# Nanobody design against an Xcc1710-like domain

The target is an Xcc1710-like domain-containing protein from Pseudomonadota.

Target sequence: MKLTDDGITGANLVHSYARGQVRVAGEVIRGSCLISRDRLVRAWRPRSIAQLTEEDFEAVLALEPEIVVLGSGADQQFPDSRLLATLMSRGIGCEVMETGAACRTYNVLVSEDRRVVAALLLEDDEES

Starting nanobody, numbered sequentially rather than by an antibody scheme: QVQLVESGGGLVQAGGSLRLSCAASGFISRIYLMRWYRQAPGKEREWVAAIGVLVGGTYYADSVKGRFTISRDNAKNTVYLQMNSLKPEDTAVYYCNVKAYLSRRGSADYWGQGTQVTVSA

All structures and outcomes described here are computational predictions, and none has been measured.

## 1. Round one: V53I

The binder bearing V53I is predicted to engage the target about as tightly as the starting design, which remains the running best. The edit adds one carbon to a branched side chain in CDR2. Neither design adopts a reliable pose, so no contacts can be assigned.

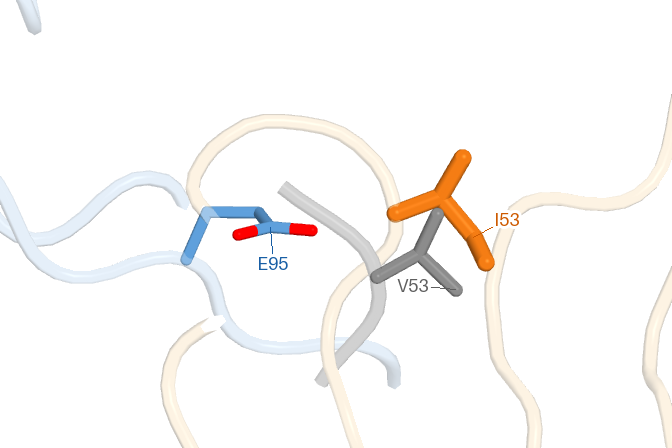
The V53I site near target Glu95, with the old side chain in gray, the new one in orange and target residues in blue. Only one of the repeated predictions is pictured each time, with dashes for its possible hydrogen bonds; the text counts only contacts that most of the models share.

## 2. Round two: L33R

With L33R, the complex is expected to be less stable. A hydrophobic CDR1 residue gives way to a long, positively charged one, but the placement of the binder is too uncertain to show what either meets.

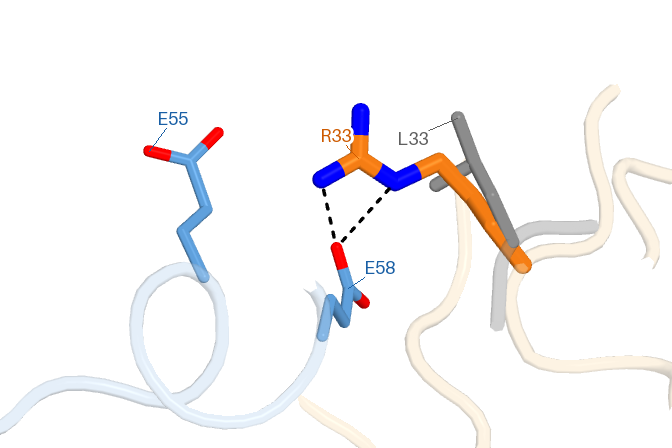
L33R with target Glu55 and Glu58, the old binder superimposed on the new pose.

## 3. Round three: G57A, S103A and G106S

Predicted affinity falls with G57A in CDR2 and S103A and G106S in CDR3. Replacing two glycines restricts the loop backbones, and Ala103 lacks serine's hydroxyl. The binding mode stays unresolved, and the loss cannot be traced to any one edit.

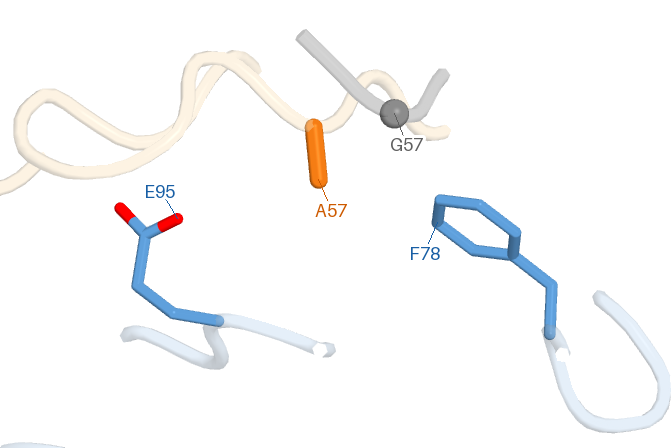
G57A with target Phe78 and Glu95.

## 4. Round four: V53L

V53L undermines the modelled interaction. Leucine branches one carbon further from the backbone than valine or isoleucine, which may matter to the shape of CDR2, although there are no trustworthy contacts to support this.

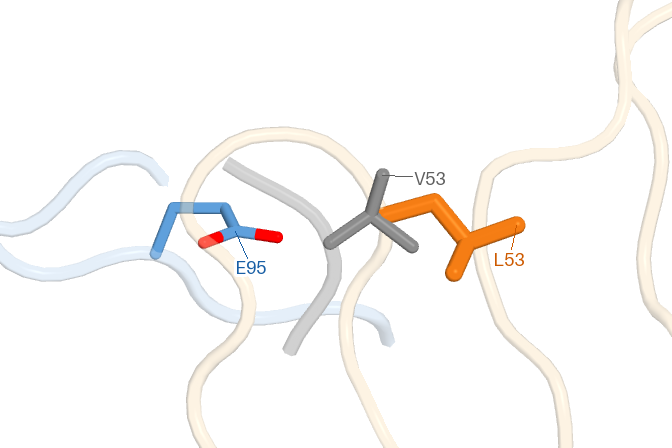
V53L with target Glu95.

## 5. Round five: Y101I

The Y101I binder underperforms the running best in the predictions. This CDR3 position loses its aromatic ring and hydroxyl, and the pose remains uncertain. A broad ring may be more useful here than a compact aliphatic group.

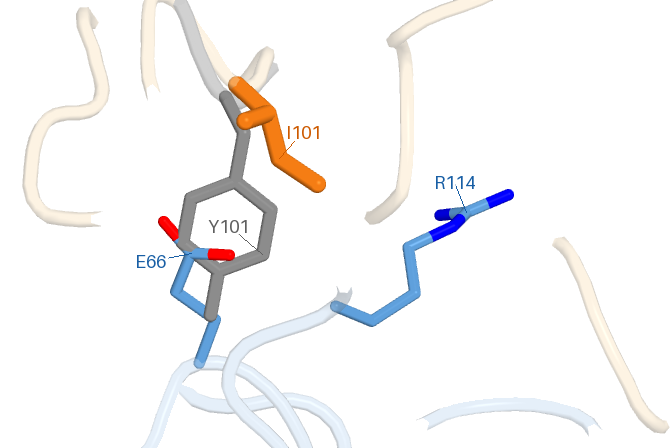
Y101I with target Glu66 and Arg114, the old binder superimposed on the new pose.

## 6. Round six: G57Y and Y101R

The binder bearing G57Y and Y101R is predicted to engage the target less tightly than the running best. CDR2 gains a bulky ring while CDR3 trades one for a positive charge. No credible pose emerges, and either edit could be responsible.

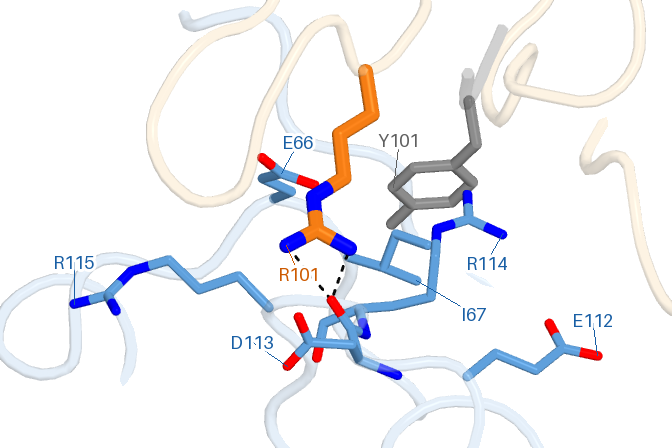
Y101R with target Glu66, Ile67 and Glu112 to Arg115.

## 7. Round seven: L33Y

If the binder acquires L33Y, the complex is expected to lose stability. Like arginine, tyrosine is larger and more polar than the original CDR1 leucine, but without a dependable pose the cause remains open.

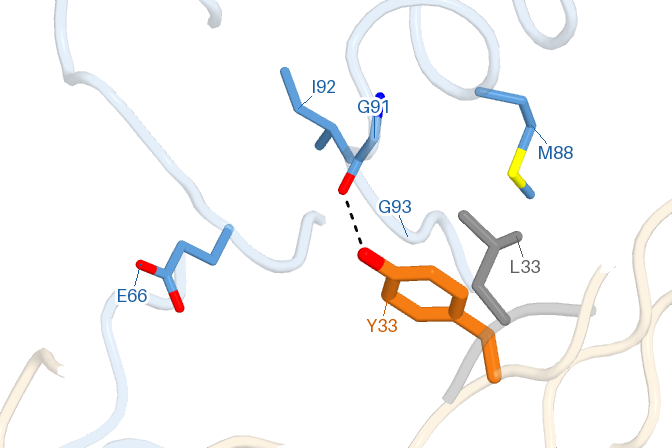
L33Y with target Glu66, Met88, Gly91, Ile92 and Gly93.

## 8. Round eight: Y32H and R35E

Computed affinity is compromised by Y32H with R35E. These CDR1 edits shrink an aromatic side chain and reverse a charge. Their effects cannot be separated, and the binder still has no settled position on the target.

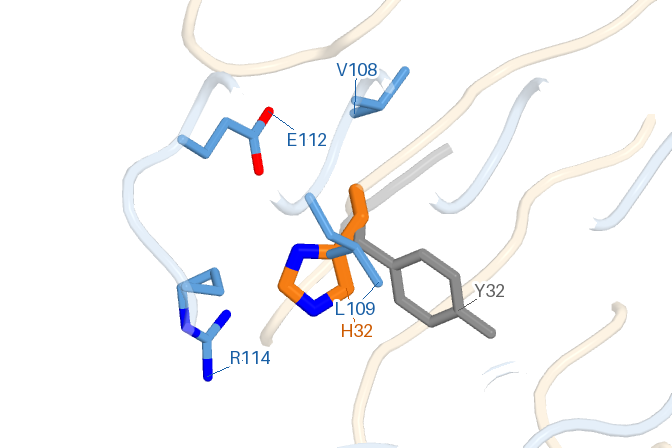
Y32H with target Val108, Leu109, Glu112 and Arg114, the old binder superimposed on the new pose.

## 9. Round nine: L102W

L102W weakens the predicted interaction. A large indole ring at this CDR3 position yields no well-defined complex, so there are no contacts to explain the decline.

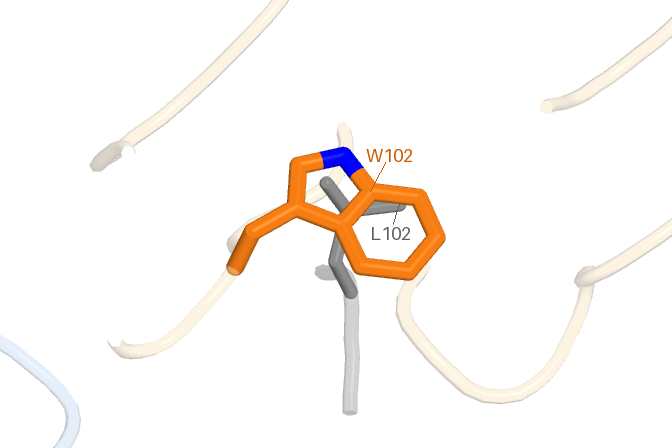
The L102W site, with no target residue near enough to be drawn.

## 10. Round ten: Y32H, V53H and L102Y

A binder combining Y32H, V53H and L102Y is predicted to underperform the running best. Each CDR receives a polar aromatic residue, yet the pose stays ambiguous and no edit can be singled out. The starting design is still the running best.

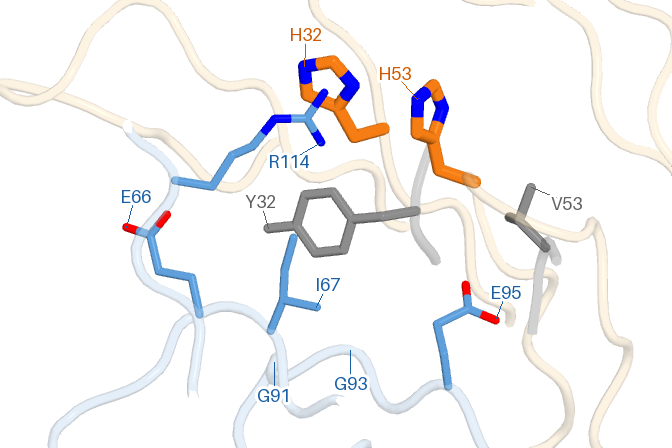
Y32H and V53H with target Glu66, Ile67, Gly91, Gly93, Glu95 and Arg114.

## 11. Round eleven: Y101W

The binder bearing Y101W is predicted to engage the target far more tightly, and it becomes the running best. A confident pose now appears. In CDR3, Trp101 hydrogen-bonds to target Glu66 and rests against target Ile67, Leu109 and Arg114.

Indole suits this mixed surface, since its broad face can cover aliphatic side chains and the stem of an arginine while its NH can donate a bond to a carboxylate. Tyrosine offers a smaller ring, and the isoleucine and arginine tried earlier offer none. Tryptophan therefore plausibly supplies an anchor that those designs lack.

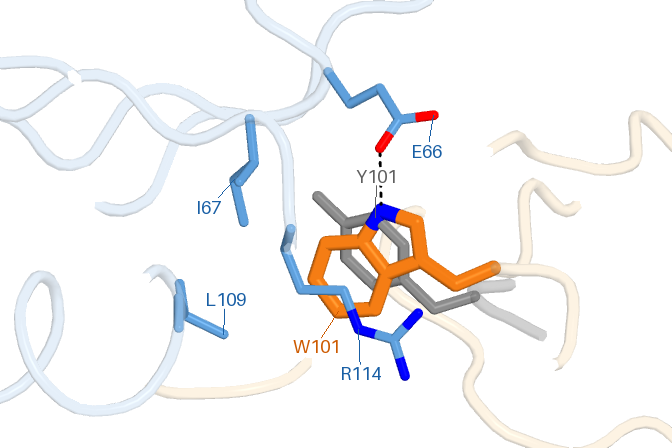
Y101W with target Glu66, Ile67, Leu109 and Arg114.

## 12. Round twelve: L33F and V53K

With L33F and V53K, the complex is expected to be more stable, and both edits are carried forward. In CDR1, Leu33 lies against target Gly91 and Gly93, whereas Phe33 covers target Met88 and the strand from Gly93 to Glu95. A flat, nonpolar ring seems suited to the backbone that a glycine leaves exposed. Tyrosine fares poorly here in round seven, but it carries a hydroxyl and is tested without Trp101.

In CDR2, Lys53 keeps valine's backbone hydrogen bond to target Glu95 and forms no salt bridge. Binder Trp47, Leu54 and Tyr59 gain packing on target Leu84, Ile67 and Glu95, respectively. Binder Arg35 loses its bond to the target Met88 backbone, Lys99 leaves target Gly91, and Trp101 loses its bond to target Glu66. Although the contacts point toward Phe33, neither edit is tested alone.

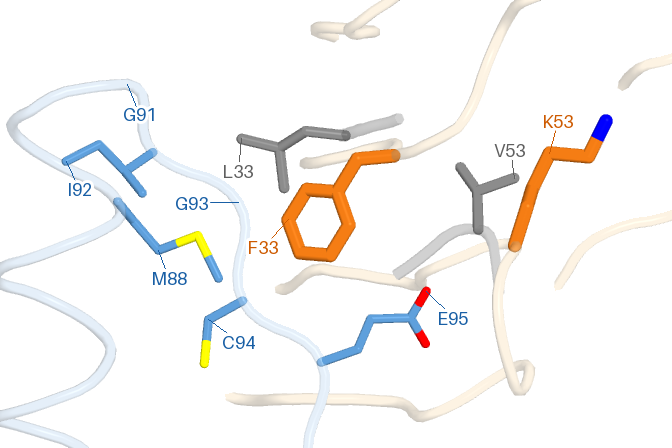
L33F and V53K with target Met88 and Gly91 to Glu95.

## 13. Round thirteen: R35N, L54F and G106S

Predicted affinity improves with R35N, L54F and G106S, giving a new running best. In CDR1, Arg35 lies on target Met88 and Gly91, while the shorter Asn35 only grazes Met88. In CDR2, Phe54 reproduces leucine's packing on target Ile67, Glu95, Thr105 and Leu109 and its backbone bond to Glu95. In CDR3, Gly106 skims target Glu66 and Arg114, and Ser106 skims only Glu66.

The edited residues gain no partners, so the benefit may be indirect. Binder Lys99 returns to target Gly91, perhaps using room vacated by Arg35, and binder Arg104 meets target Asp113. The backbone bond to target Arg114 passes from binder Leu102 to Ser103, while binder Ala50 and Val55 lose packing on target Met88 and Glu95, respectively.

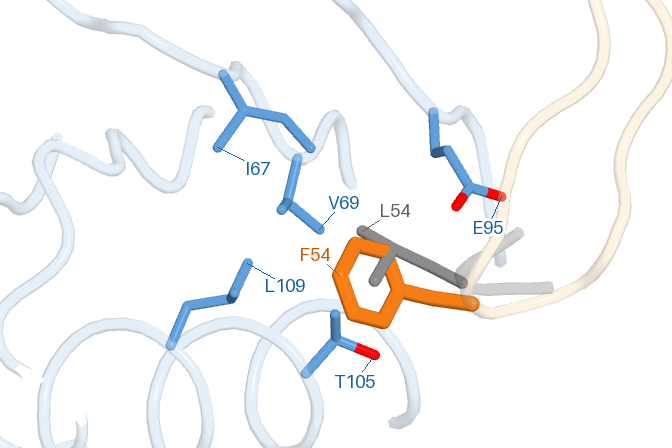
L54F with target Ile67, Val69, Glu95, Thr105 and Leu109.

## 14. Round fourteen: F33I, N35E and R105D

Together, F33I, N35E and R105D severely undermine the predicted interaction, and all are discarded. The model can no longer place the binder with confidence. In the running best, CDR3 residue Arg105 forms a salt bridge and a backbone-directed hydrogen bond with target Asp113 and packs on Asp113 and Arg115, despite lying near target Arg37.

Aspartate would replace that attraction to Asp113 with repulsion. In the binder's CDR1, Ile33 removes the ring covering the target strand, and Glu35 could put a charge beside hydrophobic target Met88. Any of these might contribute.

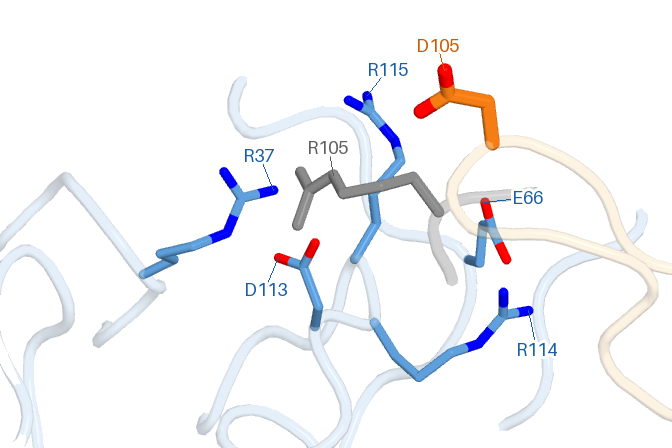
R105D with target Arg37, Glu66, Asp113, Arg114 and Arg115.

## 15. Round fifteen: F54L and S106D

The binder with F54L and S106D is predicted to outperform the running best and replaces it. The restored Leu54 has the same target partners as phenylalanine, suggesting that either hydrophobic residue fits. Binder Asp106 only brushes target Arg114, where Ser106 brushes Glu66.

Elsewhere, binder Arg30 gains a salt bridge with target Glu112, though it also approaches the like-charged target Arg114, and framework Tyr37 packs on target Met88. Binder Trp101 loses contact with target Ile67, and binder Arg104 and Arg105 lose backbone-mediated bonds to target Arg114 and Asp113, respectively. An acidic residue may ease the crowding of positive charges around target Arg114, but the two edits are not separated.

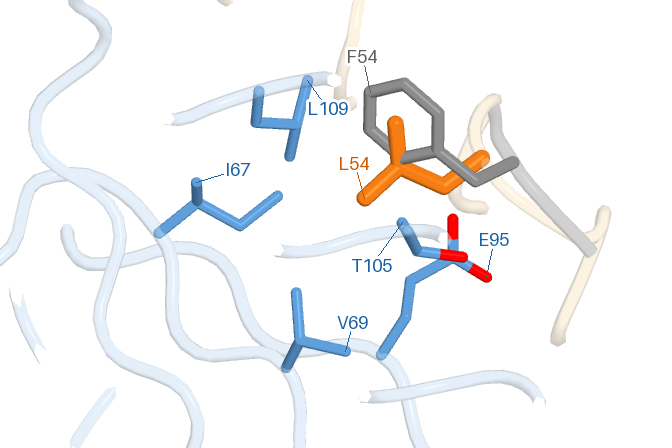
F54L with target Ile67, Val69, Glu95, Thr105 and Leu109.

## 16. Round sixteen: K53R

The binder bearing K53R is predicted to engage the target about as tightly as the running best, so Lys53 stays. Both residues bond to target Glu95 through their backbone, which probably explains why exchanging one long, basic side chain for another matters little. Binder Arg105 is no longer close to target Arg37, without evident benefit.

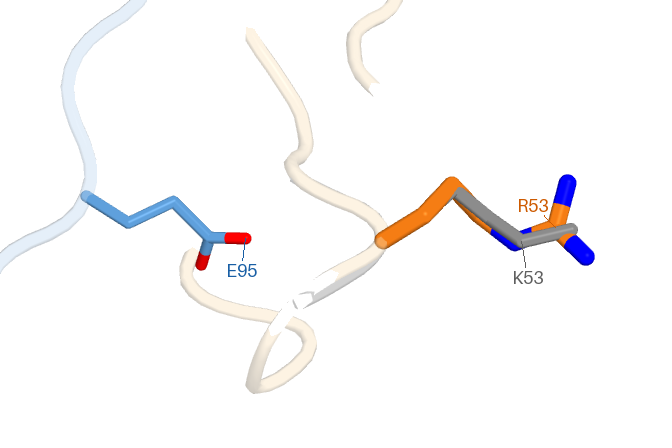
K53R with target Glu95.

## 17. Round seventeen: Y32I

With Y32I, the complex is expected to be much less stable, and the edit is rejected. In CDR1, Ile32 still touches target Ile67, as tyrosine does, but the surrounding interface changes. The binder loses the Arg30 salt bridge to target Glu112, the Tyr37 packing on target Met88 and the Trp101 bond to target Glu66.

New contacts from binder Phe33 to target Ile67 and from binder Lys99 to target Glu66, including a salt bridge, do not compensate. The tyrosine ring may thus hold neighbouring residues in position, a role that its one direct contact would not reveal.

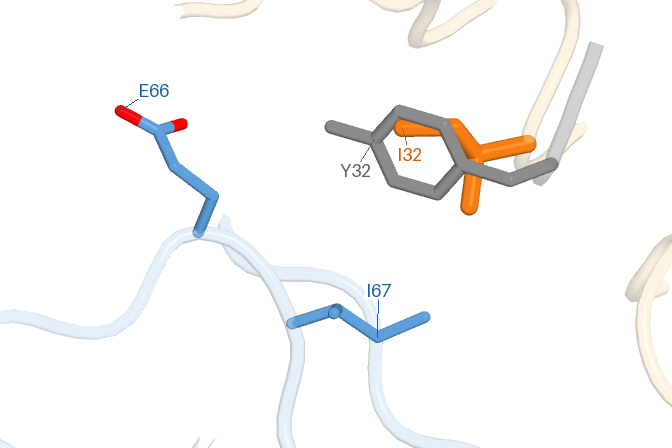
Y32I with target Glu66 and Ile67.

## The final design and what the target favors

The best design overall comes from round fifteen. It carries L33F, R35N, V53K, Y101W and G106D, has a confidently modelled interface, and is predicted to bind far better than the start.

Final sequence: QVQLVESGGGLVQAGGSLRLSCAASGFISRIYFMNWYRQAPGKEREWVAAIGKLVGGTYYADSVKGRFTISRDNAKNTVYLQMNSLKPEDTAVYYCNVKAWLSRRDSADYWGQGTQVTVSA

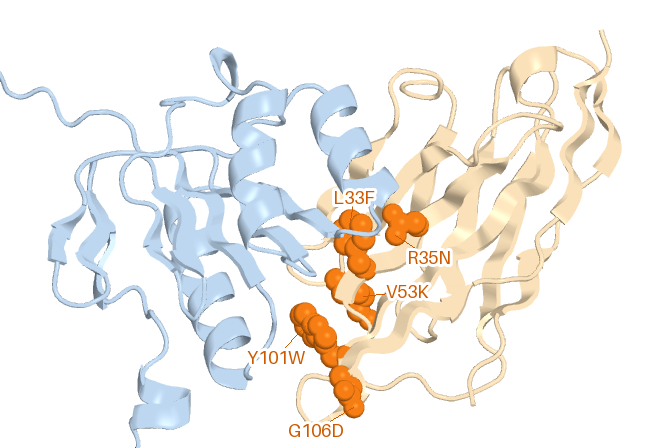
The final complex, with the target in pale blue, the binder in pale orange and side chains that differ from the start as orange spheres.

The predictions favor a large aromatic residue with a hydrogen-bond donor at binder position 101, where tryptophan meets target Glu66, Leu109 and Arg114. They also favor Tyr32 against target Ile67, and the best designs place a nonpolar ring at position 33 over target Met88 and Gly93 to Glu95. Framework Tyr37 and Trp47 add further packing around target Met88.

Target Glu95 is the polar hub, bonded by the binder backbone from residues 53 to 57 and by Tyr59. Within this loop, position 53 accepts lysine or arginine, and position 54 accepts leucine or phenylalanine against target Ile67, Thr105 and Leu109. At the edges, binder Arg30 and Arg105 pair with target Glu112 and Asp113, while framework Tyr60, Asp62 and Lys65 bond to target Ser81. Asn35 and Asp106 accompany predicted gains but make little direct contact.

The predictions argue most clearly against replacing the ring at binder position 32 or 101 with isoleucine. Arginine or tyrosine at 33, leucine at 53 and tryptophan at 102 also fare poorly, though only in designs without a reliable pose. Acidic residues at 35 and 105 warrant caution, with the evidence coming solely from combined edits.